# Reading an antibody interface, change by change

The target is a DUF4252 domain-containing protein from Flavobacteriales: MRTLLTTFAFLLISALSFGQIEFDKIYASPSEDGATQYLRIYEDGLVLMVATKDDISQVKEYFTKESEGKTGVVLYKSQSKIKEGKKASFVLENDGNKINCIAQGMGTTLTLVMMSPTMGKQQKDFKVIE

The starting binder is an antibody Fv: VH: EVQLQESGPSLVKPSQTLSLTCSVTGDDSDDDYLSWIRKFPGNKLEYMGYIIDEDNAFYHPSLKSRISITRDTSKNQHYLQLSSVTTEDTATYYCANLFLEYWGEGTLVTVSA VL: DIVLTQSPATLSVTPGDSVSLSCRASQSKSSKRHWYQQKSHESPRLLIKYSSTRESGIPSRFSGSGSGTDFTLSINSVETEDFGMYFCQQDDRWHDTFGGGTKLEIK

A model of the two together, with the target as the first chain:
């Protein structure tokens, strides 16, 4: 009883919005072109990103670390695993194309800064969807 | 929690290269990507550019031929170089995070013979 | 490139007055308009982001509004600490643009 209560209470305190990046989650951000940008952070800190008009059920079929994506969809994977914390820097890559990223946790949202030579700089807010 | 501090000479002669350092302290990693801004006499702000990665930066078109923005992540330092300065480059120079949410204290650089 | 025109250039007021500062963009590009305050001998401070979202720690007497090309910073009941320069800014993928500023000074 003591161990279970302590673990449960600790997990509840950890889950309250203190600005930590939440792992083992899928995030979404709407795009101006009618697509949705999805971001996935695995429990081990690997990050995936895709922008697509596919619905979430289709996205889940290829939005995995073992996948190479599908025709017409560019799947980015992080070069490194991010560490727990309020902020993380990482590089997303697909076929030599790189996006430098900074993620910042904001409770159930995550702010992502993205930079590349071809895209310039962008900042978008993502919400947890699953 | 993040602090930015500009440093460098306060006086530079015309035709020389202005060199500034932005030192980053704090415990967050977003400081790897900074912007440079300057404020002229008369209160006009000019965005100068930002770093994209170790090999690339974006520069305001009016400065592109004279400006270099670099960083050394092992020292938590960012560098601005502006070559061939004239008195028109007299300004207070700032570093800030990429989206200008927090700024350094600024350093006044006077270009004078 | 976008041009941001701020008006008036100078606004002289007595503490307690309510004021509005204007920023007009040359084209309607996005809702990414931000407002900065810079007091004498200080660095710029972000007040309002995304046209209307007040930055953490900014007093509620500051508010932002507007869309398209016309944006406004409002200060209800100006306090003596509010005097200084105010800049509007638009972020962009490549380089940010600042307005020419409005000086808020004591009458």
């Amino acid at each position: 009883m003591r161990t279970l209560l302590t673990t449960f209470a600790f997990l509840l305190i950890s889950a309250l919005s203190f600005g930590q990046i939440e792992f083992d989650k899928i995030y979404a951000s709407p795009s101006e072109d009618g697509a949705t940008q999805y971001l996935r952070i695995y429990e081990d800190g690997l990050v995936l990103m895709v922008a697509t008009k596919d619905d979430i059920s289709q996205v889940k079929e290829y939005f995995t670390k073992e996948s190479e994506g599908k025709t017409g969809v560019v799947l980015y994977k992080s070069q490194s695993k991010i560490k727990e914390g309020k902020k993380a820097s990482f590089v997303l890559e697909n076929d030599g194309n790189k996006i430098n990223c900074i993620a910042q946790g904001m409770g159930t949202t995550l702010t992502l800064v993205m930079m590349s030579p071809t895209m310039g700089k962008q900042q978008k807010d993502f919400k947890v969807i699953e | 929690e993040v602090q930015l501090q500009e440093s460098g000479p306060s006086l530079v002669k015309p035709s020389q290269t202005l060199s500034l350092t932005c030192s980053v302290t704090g415990d967050d990693s977003d400081d790897d990507y900074l912007s440079w801004i300057r404020k002229f006499p008369g209160n006009k702000l000019e965005y100068m550019g930002y770093i994209i990665d170790e090999d690339n930066a974006f520069y305001h078109p009016s400065l592109k031929s004279r400006i270099s923005i670099t960083r050394d992540t092992s020292k938590n330092q960012h560098y601005l170089q502006l070559s061939s300065v004239t008195t028109e480059d007299t300004a207070t120079y700032y570093c800030a995070n990429l989206f200008l949410e927090y700024w350094g204290e600024g350093t006044l650089v006077t270009v004078s013979a | 490139d976008i041009v941001l025109t701020q008006s008036p250039a100078t606004l002289s007021v007595t503490p307690g007055d309510s004021v509005s500062l204007s920023c007009r963009a040359s084209q309607s590009k996005s809702s990414k308009r931000h407002w900065y305050q810079q007091k004498s001998h200080e660095s710029p401070r972000l007040l309002i982001k995304y046209s209307s979202t007040r930055e953490s720690g900014i007093p509620s007497r500051f508010s932002g509004s507007g869309s398209g090309t016309d944006f406004t910073l409002s200060i209800n009941s100006v306090e003596t600490e509010d005097f200084g320069m105010y800049f509007c800014q638009q972020d962009d993928r490549w380089h940010d643009t600042f307005g020419g500023g409005t000086k808020l000074e004591i009458k």

Binder residues carry HC (heavy chain) or LC (light chain), numbered sequentially along each; unlabelled residues belong to the target. The site is a set of strands, with hydrophobic Ile102, Val113 and Met115, charged Lys87 and Lys121, and a loop at Pro117 and Thr118. Every complex here is a computed model, and every binding outcome a prediction rather than a measurement.

## HC p.Ser29Ala and LC p.Asp91Glu

Q: What comes of changing CDR-H1 and CDR-L3 together?

A: Predicted affinity rises over the start, making this mutant the running best. HC 29 has no stable contact either way, LC 91 shifts from grazing Lys121 to grazing Gln123, and HC Tyr47 now meets Lys121. These small differences hardly explain the gain.

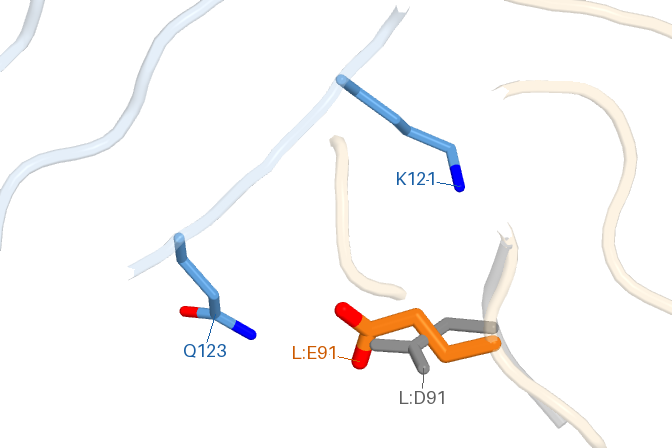
LC p.Asp91Glu near Lys121 and Gln123, with the old side chain gray, the new orange and target residues blue. Each close-up shows one of several predicted models, with close polar atoms joined by dashes; only those that persist from model to model count as bonds in the text.

## HC p.Tyr33Ile and HC p.Phe99Tyr

Q: How do isoleucine in CDR-H1 and tyrosine in CDR-H3 fare?

A: Predicted affinity falls sharply. HC Ile33 keeps Ile102 and Met115 but loses Asn100. HC Phe99 lay against Val113 and Lys121 through Gln123; tyrosine retains only Val113. Thinner packing at either position could be responsible.

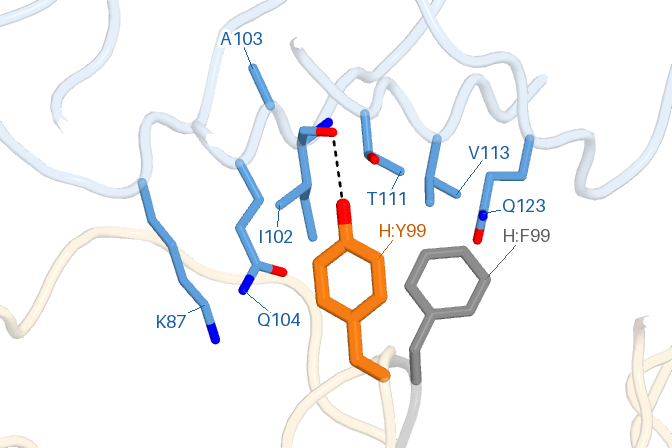
HC p.Phe99Tyr with Ile102, Gln104, Val113 and Gln123.

## HC p.Asn56Arg and HC p.Phe99Trp

Q: What about larger side chains in CDR-H2 and CDR-H3?

A: The pair is computed to be strongly unfavorable. HC Arg56 only brushes Pro117, where asparagine packed. HC Trp99 gains a hydrogen bond to Gln123 but gives up Lys121 and Gln122, so the extra bulk may fit poorly.

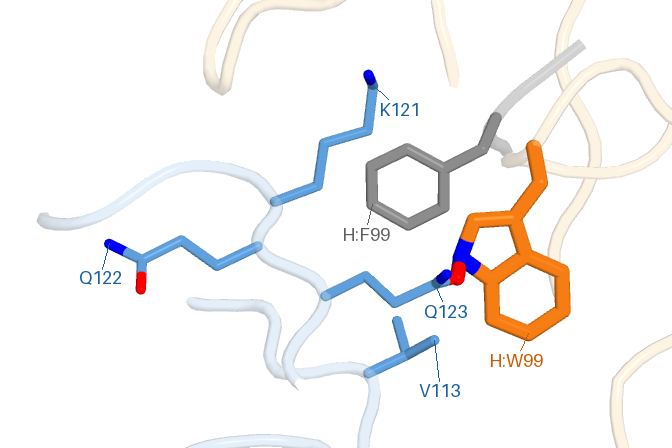
HC p.Phe99Trp with Val113, Lys121, Gln122 and Gln123.

## HC p.Leu98Val and LC p.Glu91Asp

Q: And if both CDR3 loops get a shorter side chain?

A: Predicted affinity falls. The binder shifts, and HC 98 keeps Lys121 but no longer reaches Met115. LC 91, aspartate again, still skims Gln123. Neither change can be blamed alone.

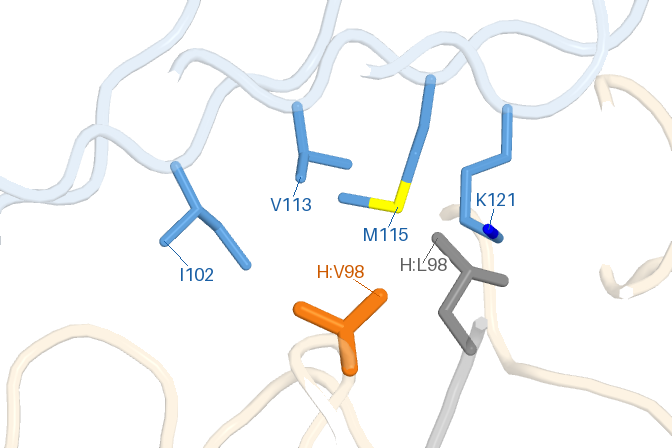
HC p.Leu98Val with Ile102, Val113, Met115 and Lys121.

## LC p.Trp94Phe and LC p.Asp96Gln

Q: What happens when CDR-L3 takes a smaller ring and drops a charge?

A: There is a steep fall in predicted affinity. LC Phe94 keeps Met119 and Gly120 but loses Thr118. Neutral LC Gln96 cannot reproduce aspartate's salt bridge to Lys121, and HC Tyr50 loses its hydrogen bond to that lysine's backbone. Loosening the hold on Lys121 plausibly contributes.

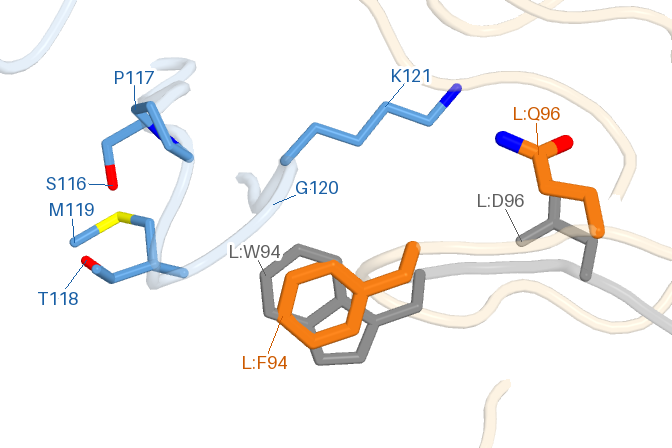
LC p.Trp94Phe and LC p.Asp96Gln beside Ser116 through Lys121.

## HC p.Leu98Val and HC p.Phe99Leu

Q: What if two neighbors in CDR-H3 shrink together?

A: This mutant is computed to be favorable and becomes the running best. The binder repositions: HC Val98 retains both Met115 and Lys121, while HC Leu99 keeps Val113 and trades Lys121 through Gln123 for Ile102 and Gln104. HC Asp28 forms a salt bridge with Lys87, and HC Ala29 settles against Lys87 and Ala88.

Branched leucine may suit this hydrophobic patch better than a flat ring. Valine at HC 98 also appeared in an unfavorable mutant, so its effect seems to depend on context.

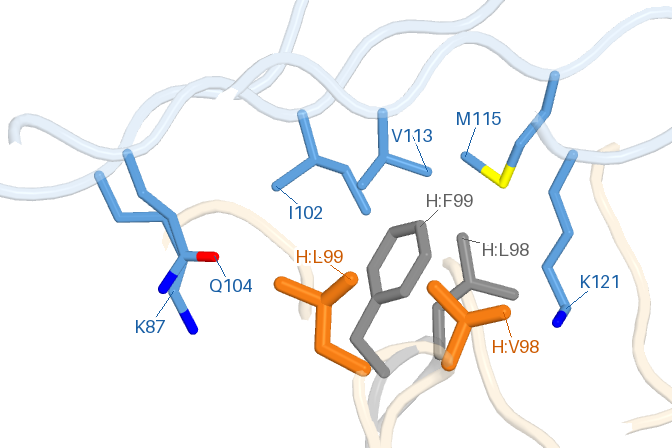
HC p.Leu98Val and HC p.Phe99Leu with Ile102, Gln104, Val113, Met115 and Lys121.

## HC p.Tyr50Pro and LC p.Asp92Asn

Q: Where do proline in CDR-H2 and asparagine in CDR-L3 lead?

A: Predicted affinity falls a long way. Both original residues hydrogen-bonded to Lys121; neither replacement holds any contact, and the binder moves. Proline lacks tyrosine's ring and hydroxyl and may distort the backbone. A new salt bridge from LC Glu91 to Lys121 apparently cannot compensate.

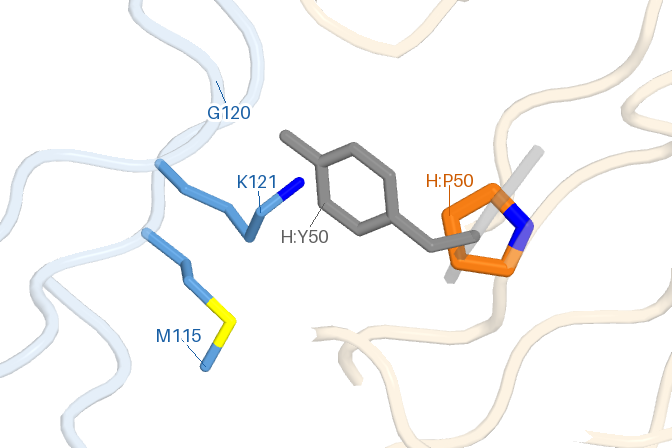
HC p.Tyr50Pro with Met115, Gly120 and Lys121.

## HC p.Ile52Val and HC p.Leu99Asn

Q: What follows from trimming CDR-H2 and making CDR-H3 more polar?

A: The combination is computed to be unfavorable. HC Val52 preserves packing on Met115 through Pro117 and adds a backbone hydrogen bond to Asn100. HC Asn99 bonds to Gln123 but leaves Ile102 and Gln104, suggesting that a polar group is a poor substitute for leucine here.

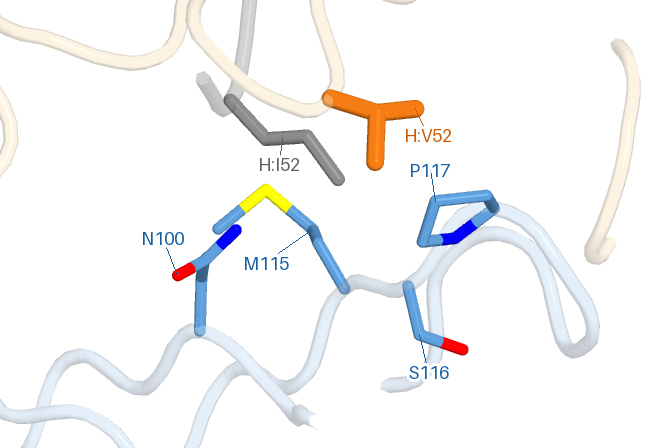
HC p.Ile52Val with Asn100, Met115, Ser116 and Pro117.

## LC p.Arg93Lys and LC p.Trp94Tyr

Q: Do two conservative changes in CDR-L3 matter?

A: Predicted affinity is about level, and the running best stays. Both positions lose Met119, but LC Lys93 keeps Gln122 and the backbone hydrogen bond with Lys121, and LC Tyr94 stays on Gly120. The Met119 contacts look dispensable.

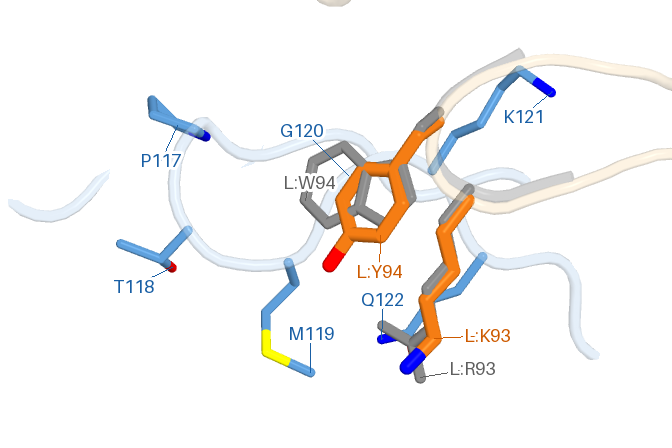
LC p.Arg93Lys and LC p.Trp94Tyr beside Pro117 through Gln122.

## HC p.Asp53Asn and HC p.Glu101Leu

Q: What is the effect of removing acids from CDR-H2 and CDR-H3?

A: Predicted affinity falls. HC 53 scarcely meets Asn100 in either form. HC Glu101 made a salt bridge with Lys87 and a hydrogen bond to Gln104; leucine can make neither, which is the likelier cause.

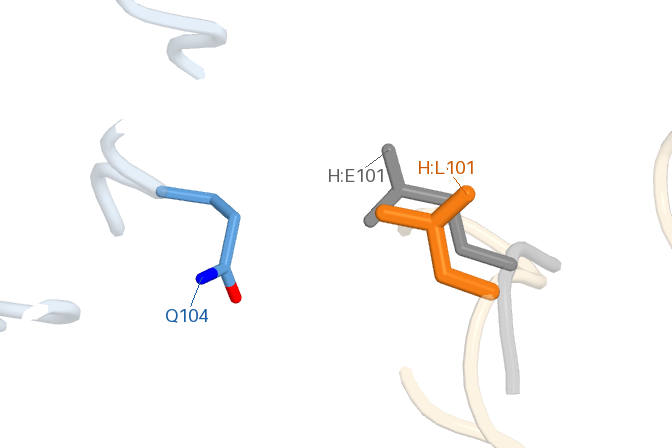
HC p.Glu101Leu near Gln104.

## HC p.Tyr33Phe and LC p.Trp94Phe

Q: How does phenylalanine do in both CDR-H1 and CDR-L3?

A: It is computed to be highly unfavorable. Both rings keep their packing partners, but HC Phe33 lacks the hydroxyl for a hydrogen bond to Asn100, and HC Leu99 slips off Ile102 and Gln104. The hydroxyl may steady the interface, though LC Phe94, present in an earlier large fall, could share responsibility.

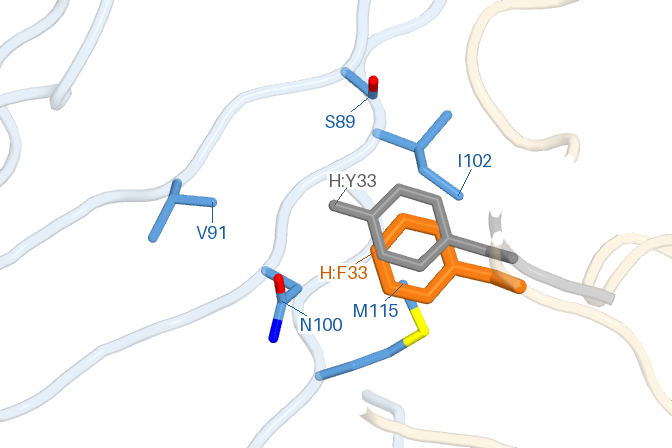
HC p.Tyr33Phe with Asn100, Ile102 and Met115.

## HC p.Glu101Leu and LC p.Asp92Ile

Q: Suppose an acid in each CDR3 turns hydrophobic?

A: Predicted affinity falls heavily. HC Leu101 again forfeits the bonds to Lys87 and Gln104, and LC Ile92 loses the backbone hydrogen bond to Lys121. Weakening the grip on both lysines may explain why this fall exceeds the earlier one with HC Leu101.

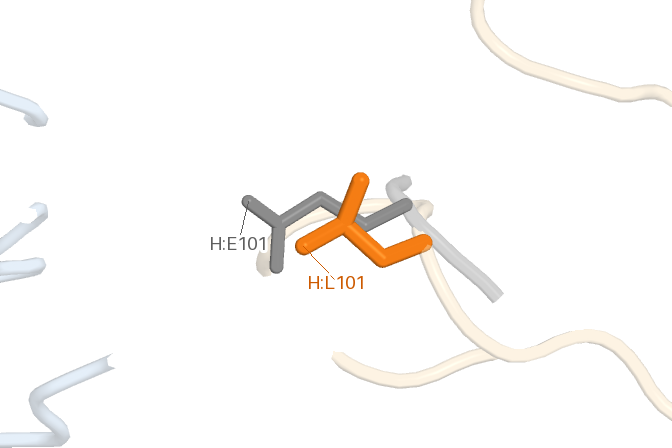
HC p.Glu101Leu, with no target residue near enough to draw.

## HC p.Asp30Ser and LC p.Lys32Leu

Q: What if each CDR1 gives up a charge?

A: The mutant is computed to be unfavorable. HC Asp30 paired with Lys87 and touched Ile102, while LC Lys32 paired with Asp125. Both neutral replacements disengage. HC Asp32 picks up Lys87, seemingly without making up for the lost salt bridges.

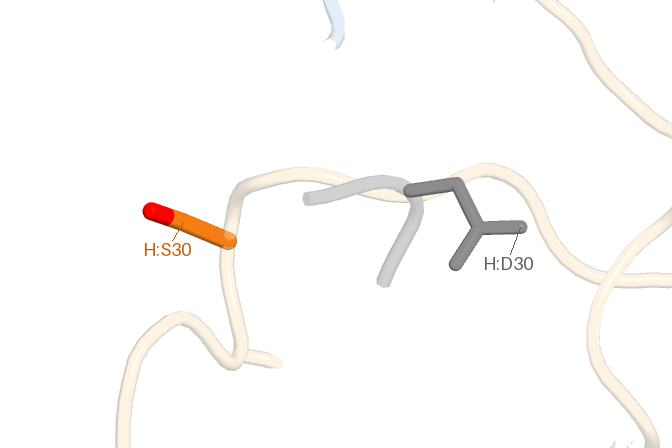
HC p.Asp30Ser, with no target residue in drawing range.

## HC p.Phe58Asn and LC p.Asp92Gly

Q: How are asparagine in CDR-H2 and glycine in CDR-L3 received?

A: Predicted affinity barely moves, so the running best stands. HC Asn58 only skims Pro117, where phenylalanine packed. LC Gly92 preserves the backbone hydrogen bond to Lys121 that asparagine and isoleucine lost, suggesting that the bond matters more than the charge.

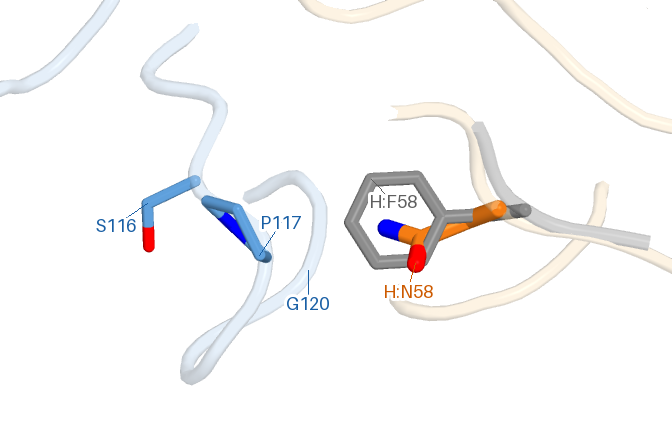
HC p.Phe58Asn with Ser116, Pro117 and Gly120.

## The resulting design

The overall best carries HC p.Ser29Ala, HC p.Leu98Val, HC p.Phe99Leu and LC p.Asp91Glu. Its predicted affinity is far above the start, and its interface is modeled with confidence.

Its sequence is: VH: EVQLQESGPSLVKPSQTLSLTCSVTGDDADDDYLSWIRKFPGNKLEYMGYIIDEDNAFYHPSLKSRISITRDTSKNQHYLQLSSVTTEDTATYYCANVLLEYWGEGTLVTVSA VL: DIVLTQSPATLSVTPGDSVSLSCRASQSKSSKRHWYQQKSHESPRLLIKYSSTRESGIPSRFSGSGSGTDFTLSINSVETEDFGMYFCQQEDRWHDTFGGGTKLEIK

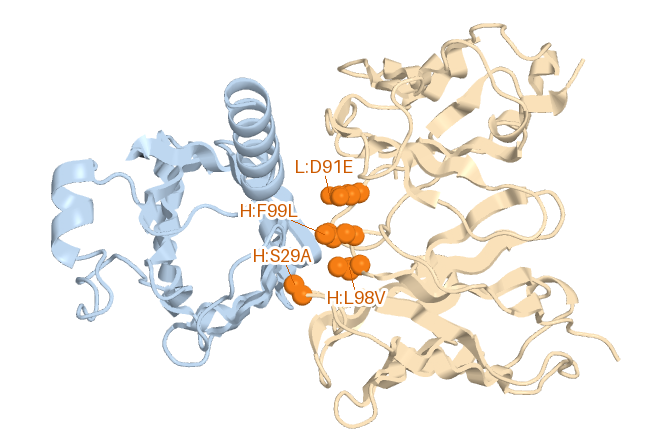
The whole complex, target pale blue and binder pale orange, with side chains that differ from the start as orange spheres.

## What this target wants

Because changes came in pairs, preferences at single positions remain inferences. The predictions favor a hydrophobic center over Ile102, Val113 and Met115: compact, branched HC Val98 and HC Leu99, with HC Tyr33 adding a hydroxyl for Asn100 and HC Ile52 reaching toward Pro117.

Around it they favor complementary charges: acids at HC 28, HC 30 and HC 101 for Lys87, LC Asp96 for Lys121, and LC Lys32 for Asp125. Lys121 also takes hydrogen bonds from HC Tyr50 and the backbones of LC 92 and LC 93. HC 58 and the LC 93 side chain appear more forgiving.

The predictions argue against large rings or polar groups at HC 99, proline at HC 50, phenylalanine at HC 33 or LC 94, and neutralizing residues whose side chains hold salt bridges.